Fitting a nanobody to a bacterial response regulator

A protein surface that mixes oily side chains, charges and exposed backbone poses an awkward chemical problem. A binder can gain by covering the oily parts, but any polar group it takes away from water needs a new partner. The site here, on a two-component system response regulator from Methylococcaceae, was such a mixture: a short strand flanked by helices bearing both hydrophobic and charged residues.

The target sequence, which may be one domain of the protein: MSTRVLIVQDNPQNRYLLEFMLHSVGLTTLSASNGQLGLEVALSEQPDLILMDIQMPAMDGYETTRLLKQDPKTRDIPVIGVSSYAMASSRKQALEAGMVAYIEKPLIPETFLSQLEPFLP

The starting nanobody (VHH): EVQLVESGGGLVQPGGSLRLSCAASGRTSGIQVMAWFRQAPGQEREFVAGIGRSGSTTLYADSVRGRFTNSRDNSKNTLYLQMNSLRAEDTAVYYCAAVPLFDLAAMTQSDFYDYWGQGTLVTVSS

Predicted complex (target, then binder):
């Protein structure tokens, strides 16, 4: 059974890159172009893992994650944050929002996949 | 809410070996990263080795690479540091640290970790 990963990312080029890397190792992807759609897709499709971009307009990845963790139907889905920022305050916000992992950009294929592996079924 | 207890420190001659243990207790199910840091007198605490929950992601300080091996037994909630070919410069108090977030780039930073043990002293002296 293929693991299904939801990508929540507003930039189409970044979504394509993530899809490409995940497909190369046999994972199935779902995509949402913003936080609100991410909530809807997570609820309806029940993915195994969510890759959550932090910097999104209107509703950022931290707020999206907090909402996912408030709903019993989605709170158990692991959320990995993806961000251009590596500051301690950014990681603290990820922890407080309920993320299990935090990946700084730029995404490097070899290390990116190894950072996901602990959270794959 | 997570307690970390180090053991295994002691006095050893240069070239010798020691194995440190860190037993974790409490609400350990969410811990994603565990690491060893060390602090010699008058020095800042420095990263030694880190390991993710799966055990497949490990990182070592350059000064210990090839001599130290970090490992983790999740069934016992225990972190180990096998230290071989010990040198006088390895003399320090060794600390176990843990955090419930996986971040490879942050693994070497002491302010990344939420939980810390009391430390165990390693002395390398002839």
């Amino acid at each position: 059974m293929s693991t299904r990963v939801l990508i929540v990312q507003d930039n189409p080029q970044n979504r394509y890159l993530l899809e490409f890397m995940l497909h190369s190792v046999g994972l199935t992807t779902l995509s949402a172009s913003n936080g609100q759609l991410g909530l809807e897709v997570a609820l309806s499709e029940q993915p195994d893992l969510i890759l959550m971009d932090i910097q999104m307009p209107a509703m950022d990845g931290y707020e999206t994650t907090r909402l996912l963790k408030q709903d019993p139907k989605t709170r158990d889905i692991p959320v990995i944050g993806v961000s251009s920022y590596a500051m301690a305050s950014s990681r603290k916000q990820a922890l407080e929002a309920g993320m299990v992992a935090y990946i700084e950009k730029p995404l490097i294929p070899e290390t990116f996949l190894s950072q996901l592996e602990p959270f794959l079924p | 809410e997570v307690q970390l207890v180090e053991s295994g420190g002691g006095l050893v001659q240069p070239g010798g070996s020691l194995r440190l243990s860190c037993a974790a207790s409490g609400r350990t199910s969410g811990i994603q990263v565990m690491a060893w840091f060390r602090q010699a007198p008058g020095q800042e605490r420095e990263f030694v080795a880190g390991i993710g929950r799966s055990g497949s992601t490990t990182l070592y300080a350059d000064s210990v690479r090839g001599r130290f091996t970090n490992s983790r037994d999740n069934s016992k909630n225990t972190l180990y540091l096998q230290m071989n070919s010990l040198r006088a410069e390895d003399t320090a108090v060794y600390y176990c640290a843990a955090v419930p977030l996986f971040d490879l780039a942050a693994m070497t930073q002491s302010d990344f970790y939420d939980y810390w043990g009391q430390g165990t002293l390693v002395t390398v002296s002839s």

All structures and outcomes were computed rather than measured, with a model's rating of the interface standing in for binding. Residues are numbered sequentially along each chain, not by an antibody scheme. A script chose the mutations and applied them to the best design so far, the incumbent.

At the start, the nanobody's third binding loop, CDR3, supplied most of the interface. Its Leu101 lay between a target helix and the strand, while its Phe102 made backbone hydrogen bonds with target Val100 and Tyr102. Gln32 in CDR1 rested on target Phe119, and CDR2 sat at the margin.

The first design, S54F, ranked about level with the starting nanobody. The CDR2 serine had only grazed target Pro118, whereas phenylalanine packed against it. Aromatic rings often sit well on proline, but this contact brought no net predicted gain, and binder Leu101 lost touch with target Met99. The mutation was not kept.

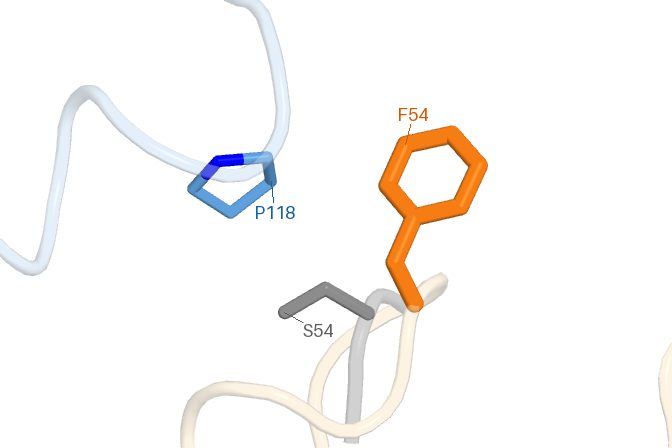
S54F beside target Pro118, with the old side chain in gray, the new one in orange and the target in blue. These views use one predicted model apiece and draw its polar contacts as dashes; some don't hold up in repeat predictions, and the text doesn't count them.

L101W+A105K was predicted to weaken binding greatly. In CDR3, Leu101 had nestled among target Arg91, Leu95 and the stretch from Met99 to Tyr102, while Ala105 had hardly reached target Glu104. The model could not place the variant reliably. Tryptophan may have been too bulky for the leucine's space, though the lysine's effect could not be separated out.

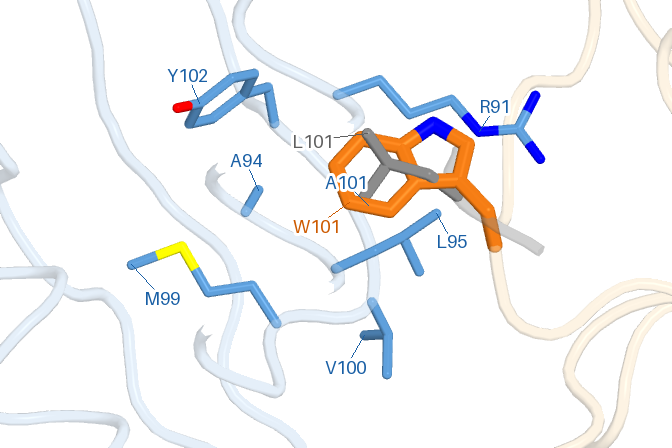
L101W with target Arg91, Ala94, Leu95 and Met99 through Tyr102.

S56G+P100I ranked far below the incumbent. Binder Ser56 had been at the fringe of target Glu117, and Pro100 in CDR3 had leaned on target Leu95. No dependable complex emerged, so there were no new contacts to explain the loss. Adding glycine and removing proline both free the backbone, and either might have unsettled a loop.

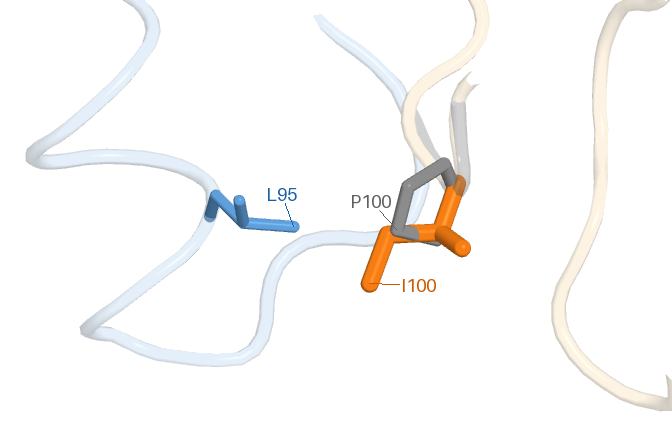
P100I next to target Leu95.

S56R+A106G outperformed the incumbent in silico. Arginine spanned the gap that serine had left between CDR2 and target Glu117, lying against the glutamate and forming a salt bridge. In CDR3, glycine gave up most of the alanine's contact with target Arg91. Binder Ser54 also gained a hydrogen bond to Glu117, and Leu101 reached target Ala94. The charge pair was a plausible source of the gain, although this design alone could not assign credit. Both mutations were carried forward.

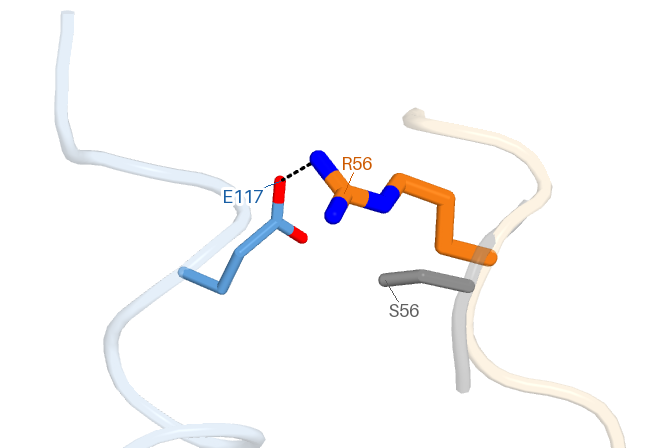
S56R and target Glu117.

F102L+L104Q was much less likely to bind, by the model. Besides pairing with the target's backbone, binder Phe102 had packed against target Ala101, Gln115, Pro118 and Phe119, with binder Leu104 also touching Gln115. The variant had no trustworthy placement. Losing the broad ring, making its neighbor polar, or both may have removed packing that held CDR3 in position.

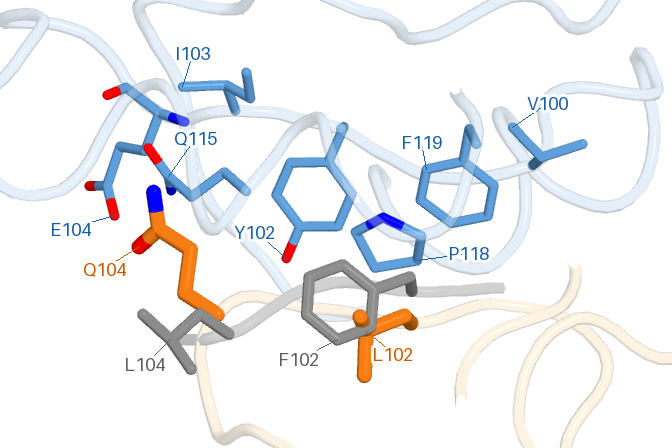
F102L+L104Q among target residues including Val100, Tyr102, Gln115, Pro118 and Phe119.

D103N was predicted to strengthen binding. The CDR3 aspartate had formed a salt bridge with target Arg91, but it also sat near the negative charge of target Glu104. Asparagine, similar in size but neutral and able to donate hydrogen bonds, bonded to Glu104 and the backbone of target Tyr102 and touched target Met87. Arg91 found other binder partners, making a salt bridge with Asp114 and a backbone hydrogen bond with Phe112. The likely benefit was that a repulsion became an attraction without leaving the arginine unpaired. This design became the incumbent.

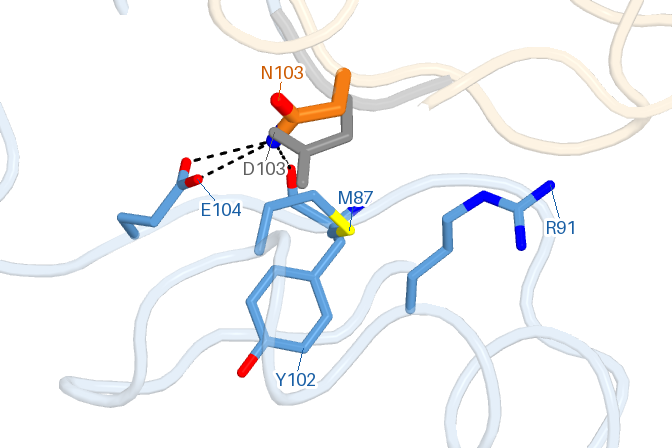
D103N with target Met87, Arg91, Tyr102 and Glu104.

T57Q left the score essentially unchanged. Threonine in CDR2 already hydrogen-bonded to target Glu117. The longer glutamine kept that bond, added another to the backbone of target Ser114 and touched Pro118. The cost of ordering a flexible side chain may have offset these additions, and the threonine stayed.

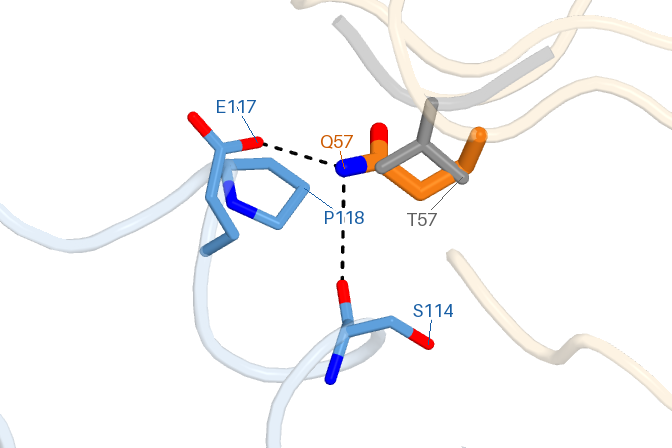
T57Q near target Ser114, Glu117 and Pro118.

F102R+D114Y was markedly inferior by the score. Arginine preserved the backbone bonds at binder position 102 but lost the ring's contacts with target Gln115 and Pro118. Tyrosine at 114 gave up the salt bridge to target Arg91 and only brushed Leu95. The nanobody also shifted, and its Arg56 no longer packed against target Glu117. Either a charge in a largely hydrophobic spot or the lost ion pair could have contributed.

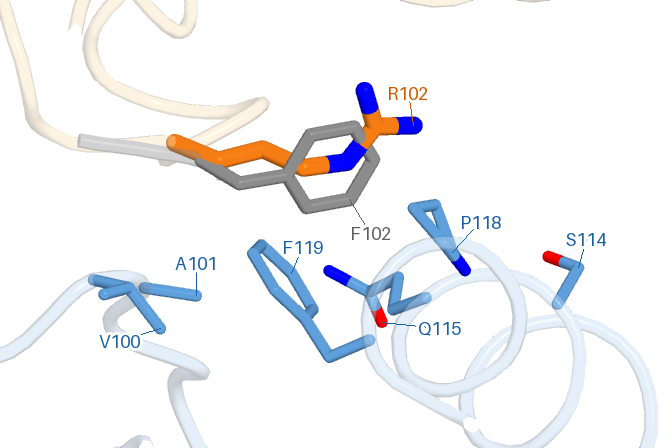
F102R with target Val100, Ala101, Ser114, Gln115, Pro118 and Phe119.

D111E performed on a par with the incumbent in silico and was not adopted. Both acids at this CDR3 position made only glancing contact with target Arg91, so lengthening the side chain by one carbon apparently changed little.

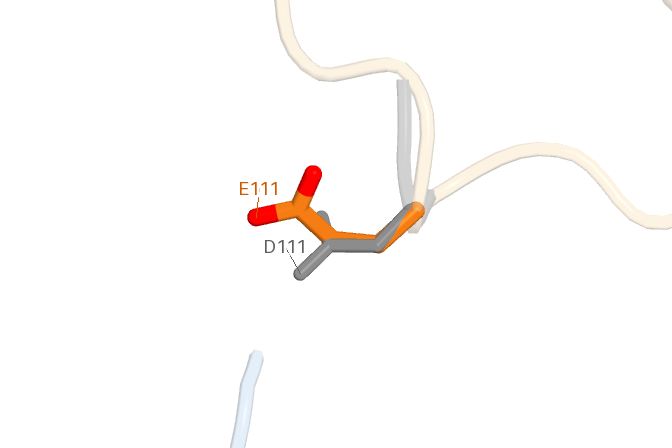
D111E, with no target residue near enough to be drawn.

L101Q+F112Y underperformed by a wide margin in silico. Glutamine hydrogen-bonded to the backbone of target Arg91, but of the leucine's packing it retained only Leu95 and Ala101. Binder Phe112 had lain against target Met87 and Arg91, whereas tyrosine scarcely met the surface. Binder Asp114 also switched its salt bridge from target Arg91 to Lys92. The new hydrogen bond seemed poor compensation for the packing lost at both positions.

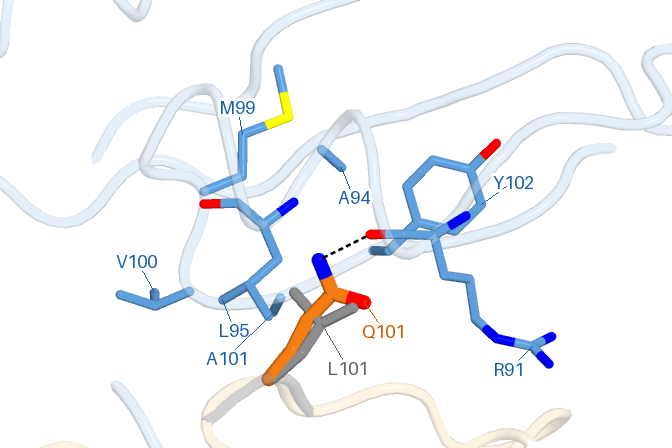
L101Q amid target Arg91, Ala94, Leu95 and Met99 through Tyr102.

F102Y+D114S was about as likely to bind as the incumbent, by the model. Tyrosine preserved the backbone bonds and most of the phenylalanine's packing, while serine lost the salt bridge to target Arg91. The tie could have reflected two neutral mutations or opposing effects that cancelled. The incumbent remained in place.

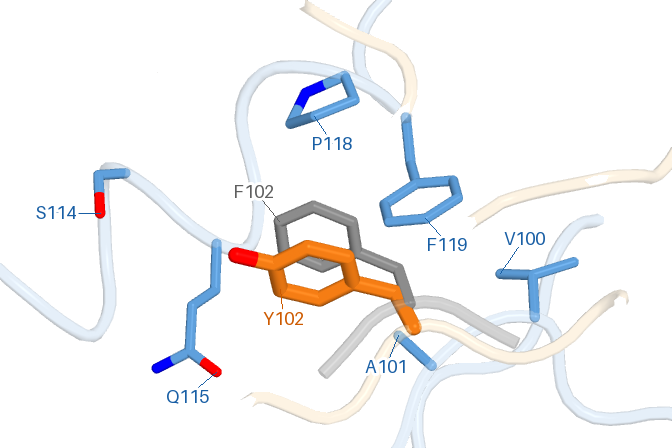
F102Y alongside target Val100, Ala101, Ser114, Gln115, Pro118 and Phe119.

S54Y+N103R ranked much lower than the incumbent. Arginine at binder position 103 made a salt bridge with target Glu104 but lost the asparagine's bond to the backbone of target Tyr102. In CDR2, tyrosine traded the serine's hydrogen bond to target Glu117 for contact with Pro118, and the salt bridge from binder Arg56 disappeared too. A ring at 54 had been tolerated earlier, before those bonds to Glu117 existed. Disrupting them may have mattered here, as may the arginine's length.

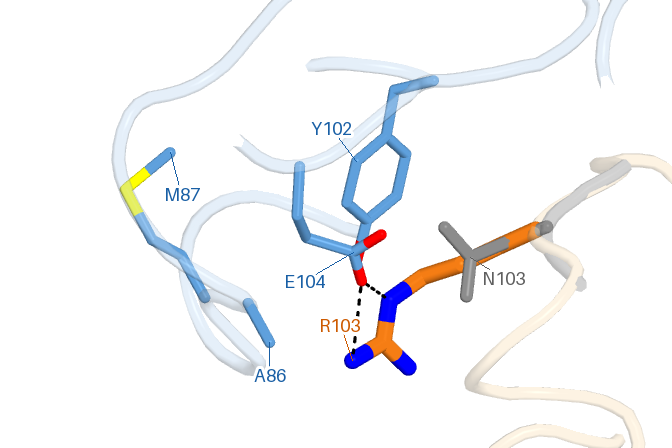
N103R with target Ala86, Met87, Tyr102 and Glu104.

L101R was predicted to weaken binding severely. The binder's leucine had been surrounded by target Ala94, Leu95, Met99, Val100 and Ala101, along with Arg91, and the model found no convincing pose for its replacement. This time the loss belonged to position 101 alone. A long, charged side chain probably suited neither the hydrophobic surroundings nor the nearby target arginine.

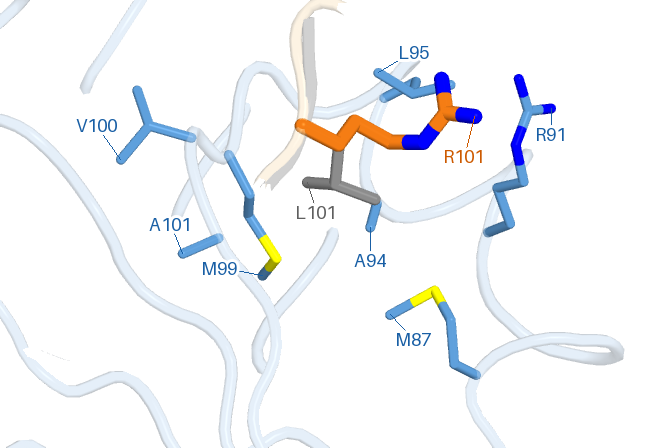
L101R laid onto the earlier design's pose, with target residues including Met87, Arg91, Ala94, Leu95 and Val100.

F102Y on its own was superior by the score. The binder's new tyrosine kept the backbone pairing and the packing against target Ala101, Gln115, Pro118 and Phe119. It also added a hydrogen bond to the backbone of target Ser114, presumably through its hydroxyl. The mutation joined the incumbent. Its earlier tie when paired with D114S now suggested that losing binder Asp114 had cancelled the benefit.

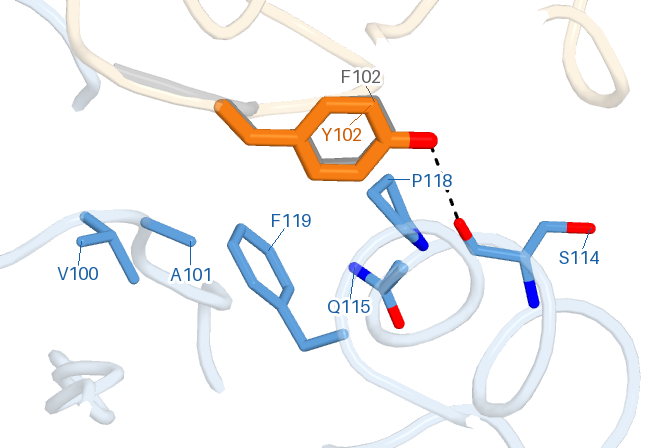
F102Y shown with target Val100, Ala101, Ser114, Gln115, Pro118 and Phe119.

D111H+Y113H made no appreciable difference to predicted binding. Both CDR3 positions skirted target Arg91 before and after the change. Binder Arg56 gained hydrogen bonds to the backbone of target Glu117 and Leu120, but these did not lift the ranking, and neither histidine was retained.

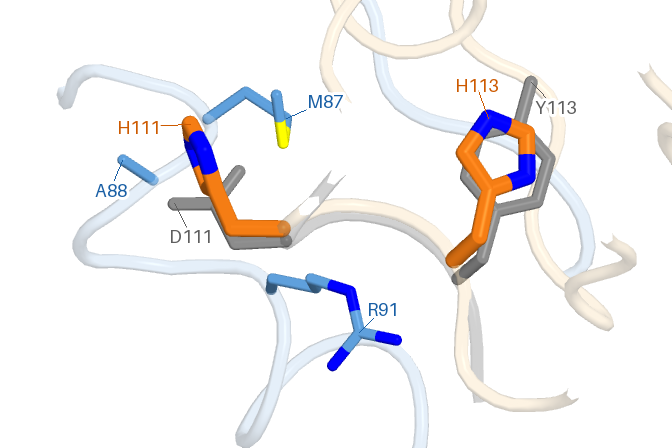
D111H+Y113H near target Met87, Ala88 and Arg91.

R56S ranked lower than the incumbent. Restoring the original serine removed the salt bridge to target Glu117. The hydrogen bonds from binder Ser54 and Thr57 to that glutamate went too, as did the bond from binder Tyr102 to target Ser114. Because Gly106 remained, this reversal isolated a contribution from the arginine, which appeared to steady the contacts around it. Arg56 was kept.

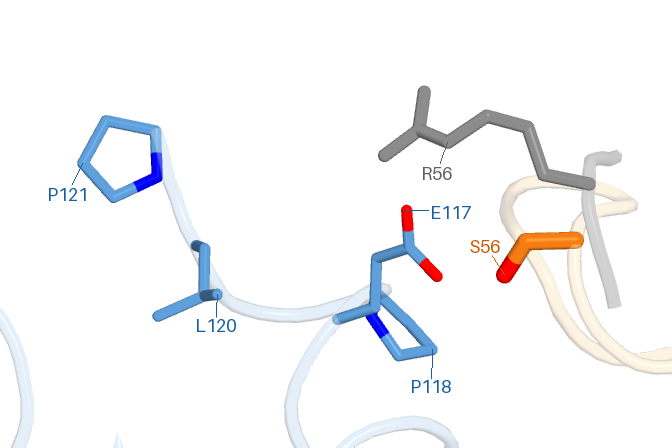
R56S with target Glu117, Pro118, Leu120 and Pro121.

The best design overall carried S56R+F102Y+D103N+A106G. It ranked far above the starting nanobody, and its interface was predicted with confidence.

Its sequence: EVQLVESGGGLVQPGGSLRLSCAASGRTSGIQVMAWFRQAPGQEREFVAGIGRSGRTTLYADSVRGRFTNSRDNSKNTLYLQMNSLRAEDTAVYYCAAVPLYNLAGMTQSDFYDYWGQGTLVTVSS

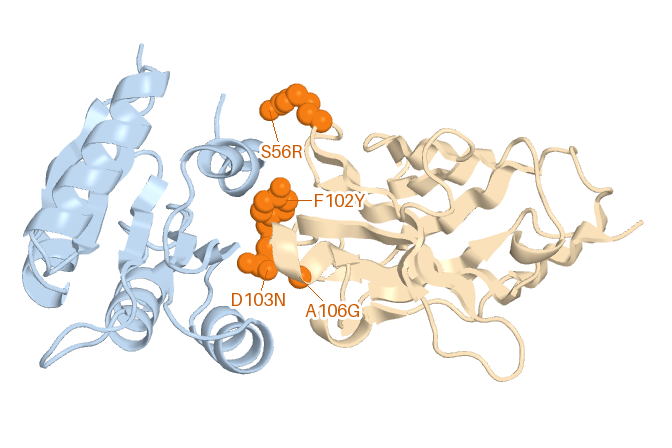
The whole final complex, with the target in pale blue, the binder in pale orange and the side chains that differ from the start as orange spheres.

Against this target, the predictions favored a binder anchored by CDR3 positions 101 to 103. Position 101 did best as leucine, a medium-sized hydrophobic residue tucked against target Ala94, Leu95 and Ala101. Position 102 favored an aromatic ring over target Pro118 and Phe119, preferably tyrosine, which could also reach the backbone of target Ser114. At 103, compact and neutral asparagine was preferred, bonding to the target's strand backbone and Glu104.

Around that core, the model favored complementary charges: binder Arg56, supported by Ser54 and Thr57, for target Glu117, and binder Asp114, with Phe112 packed nearby, for target Arg91. The predictions argued most directly against arginine at binder position 101, aspartate at 103 and a return to serine at 56. Tryptophan or glutamine at 101, leucine or arginine at 102 and arginine at 103 also looked best avoided, though each was tried only alongside another mutation. Extra contacts at the rim did not by themselves improve predicted binding.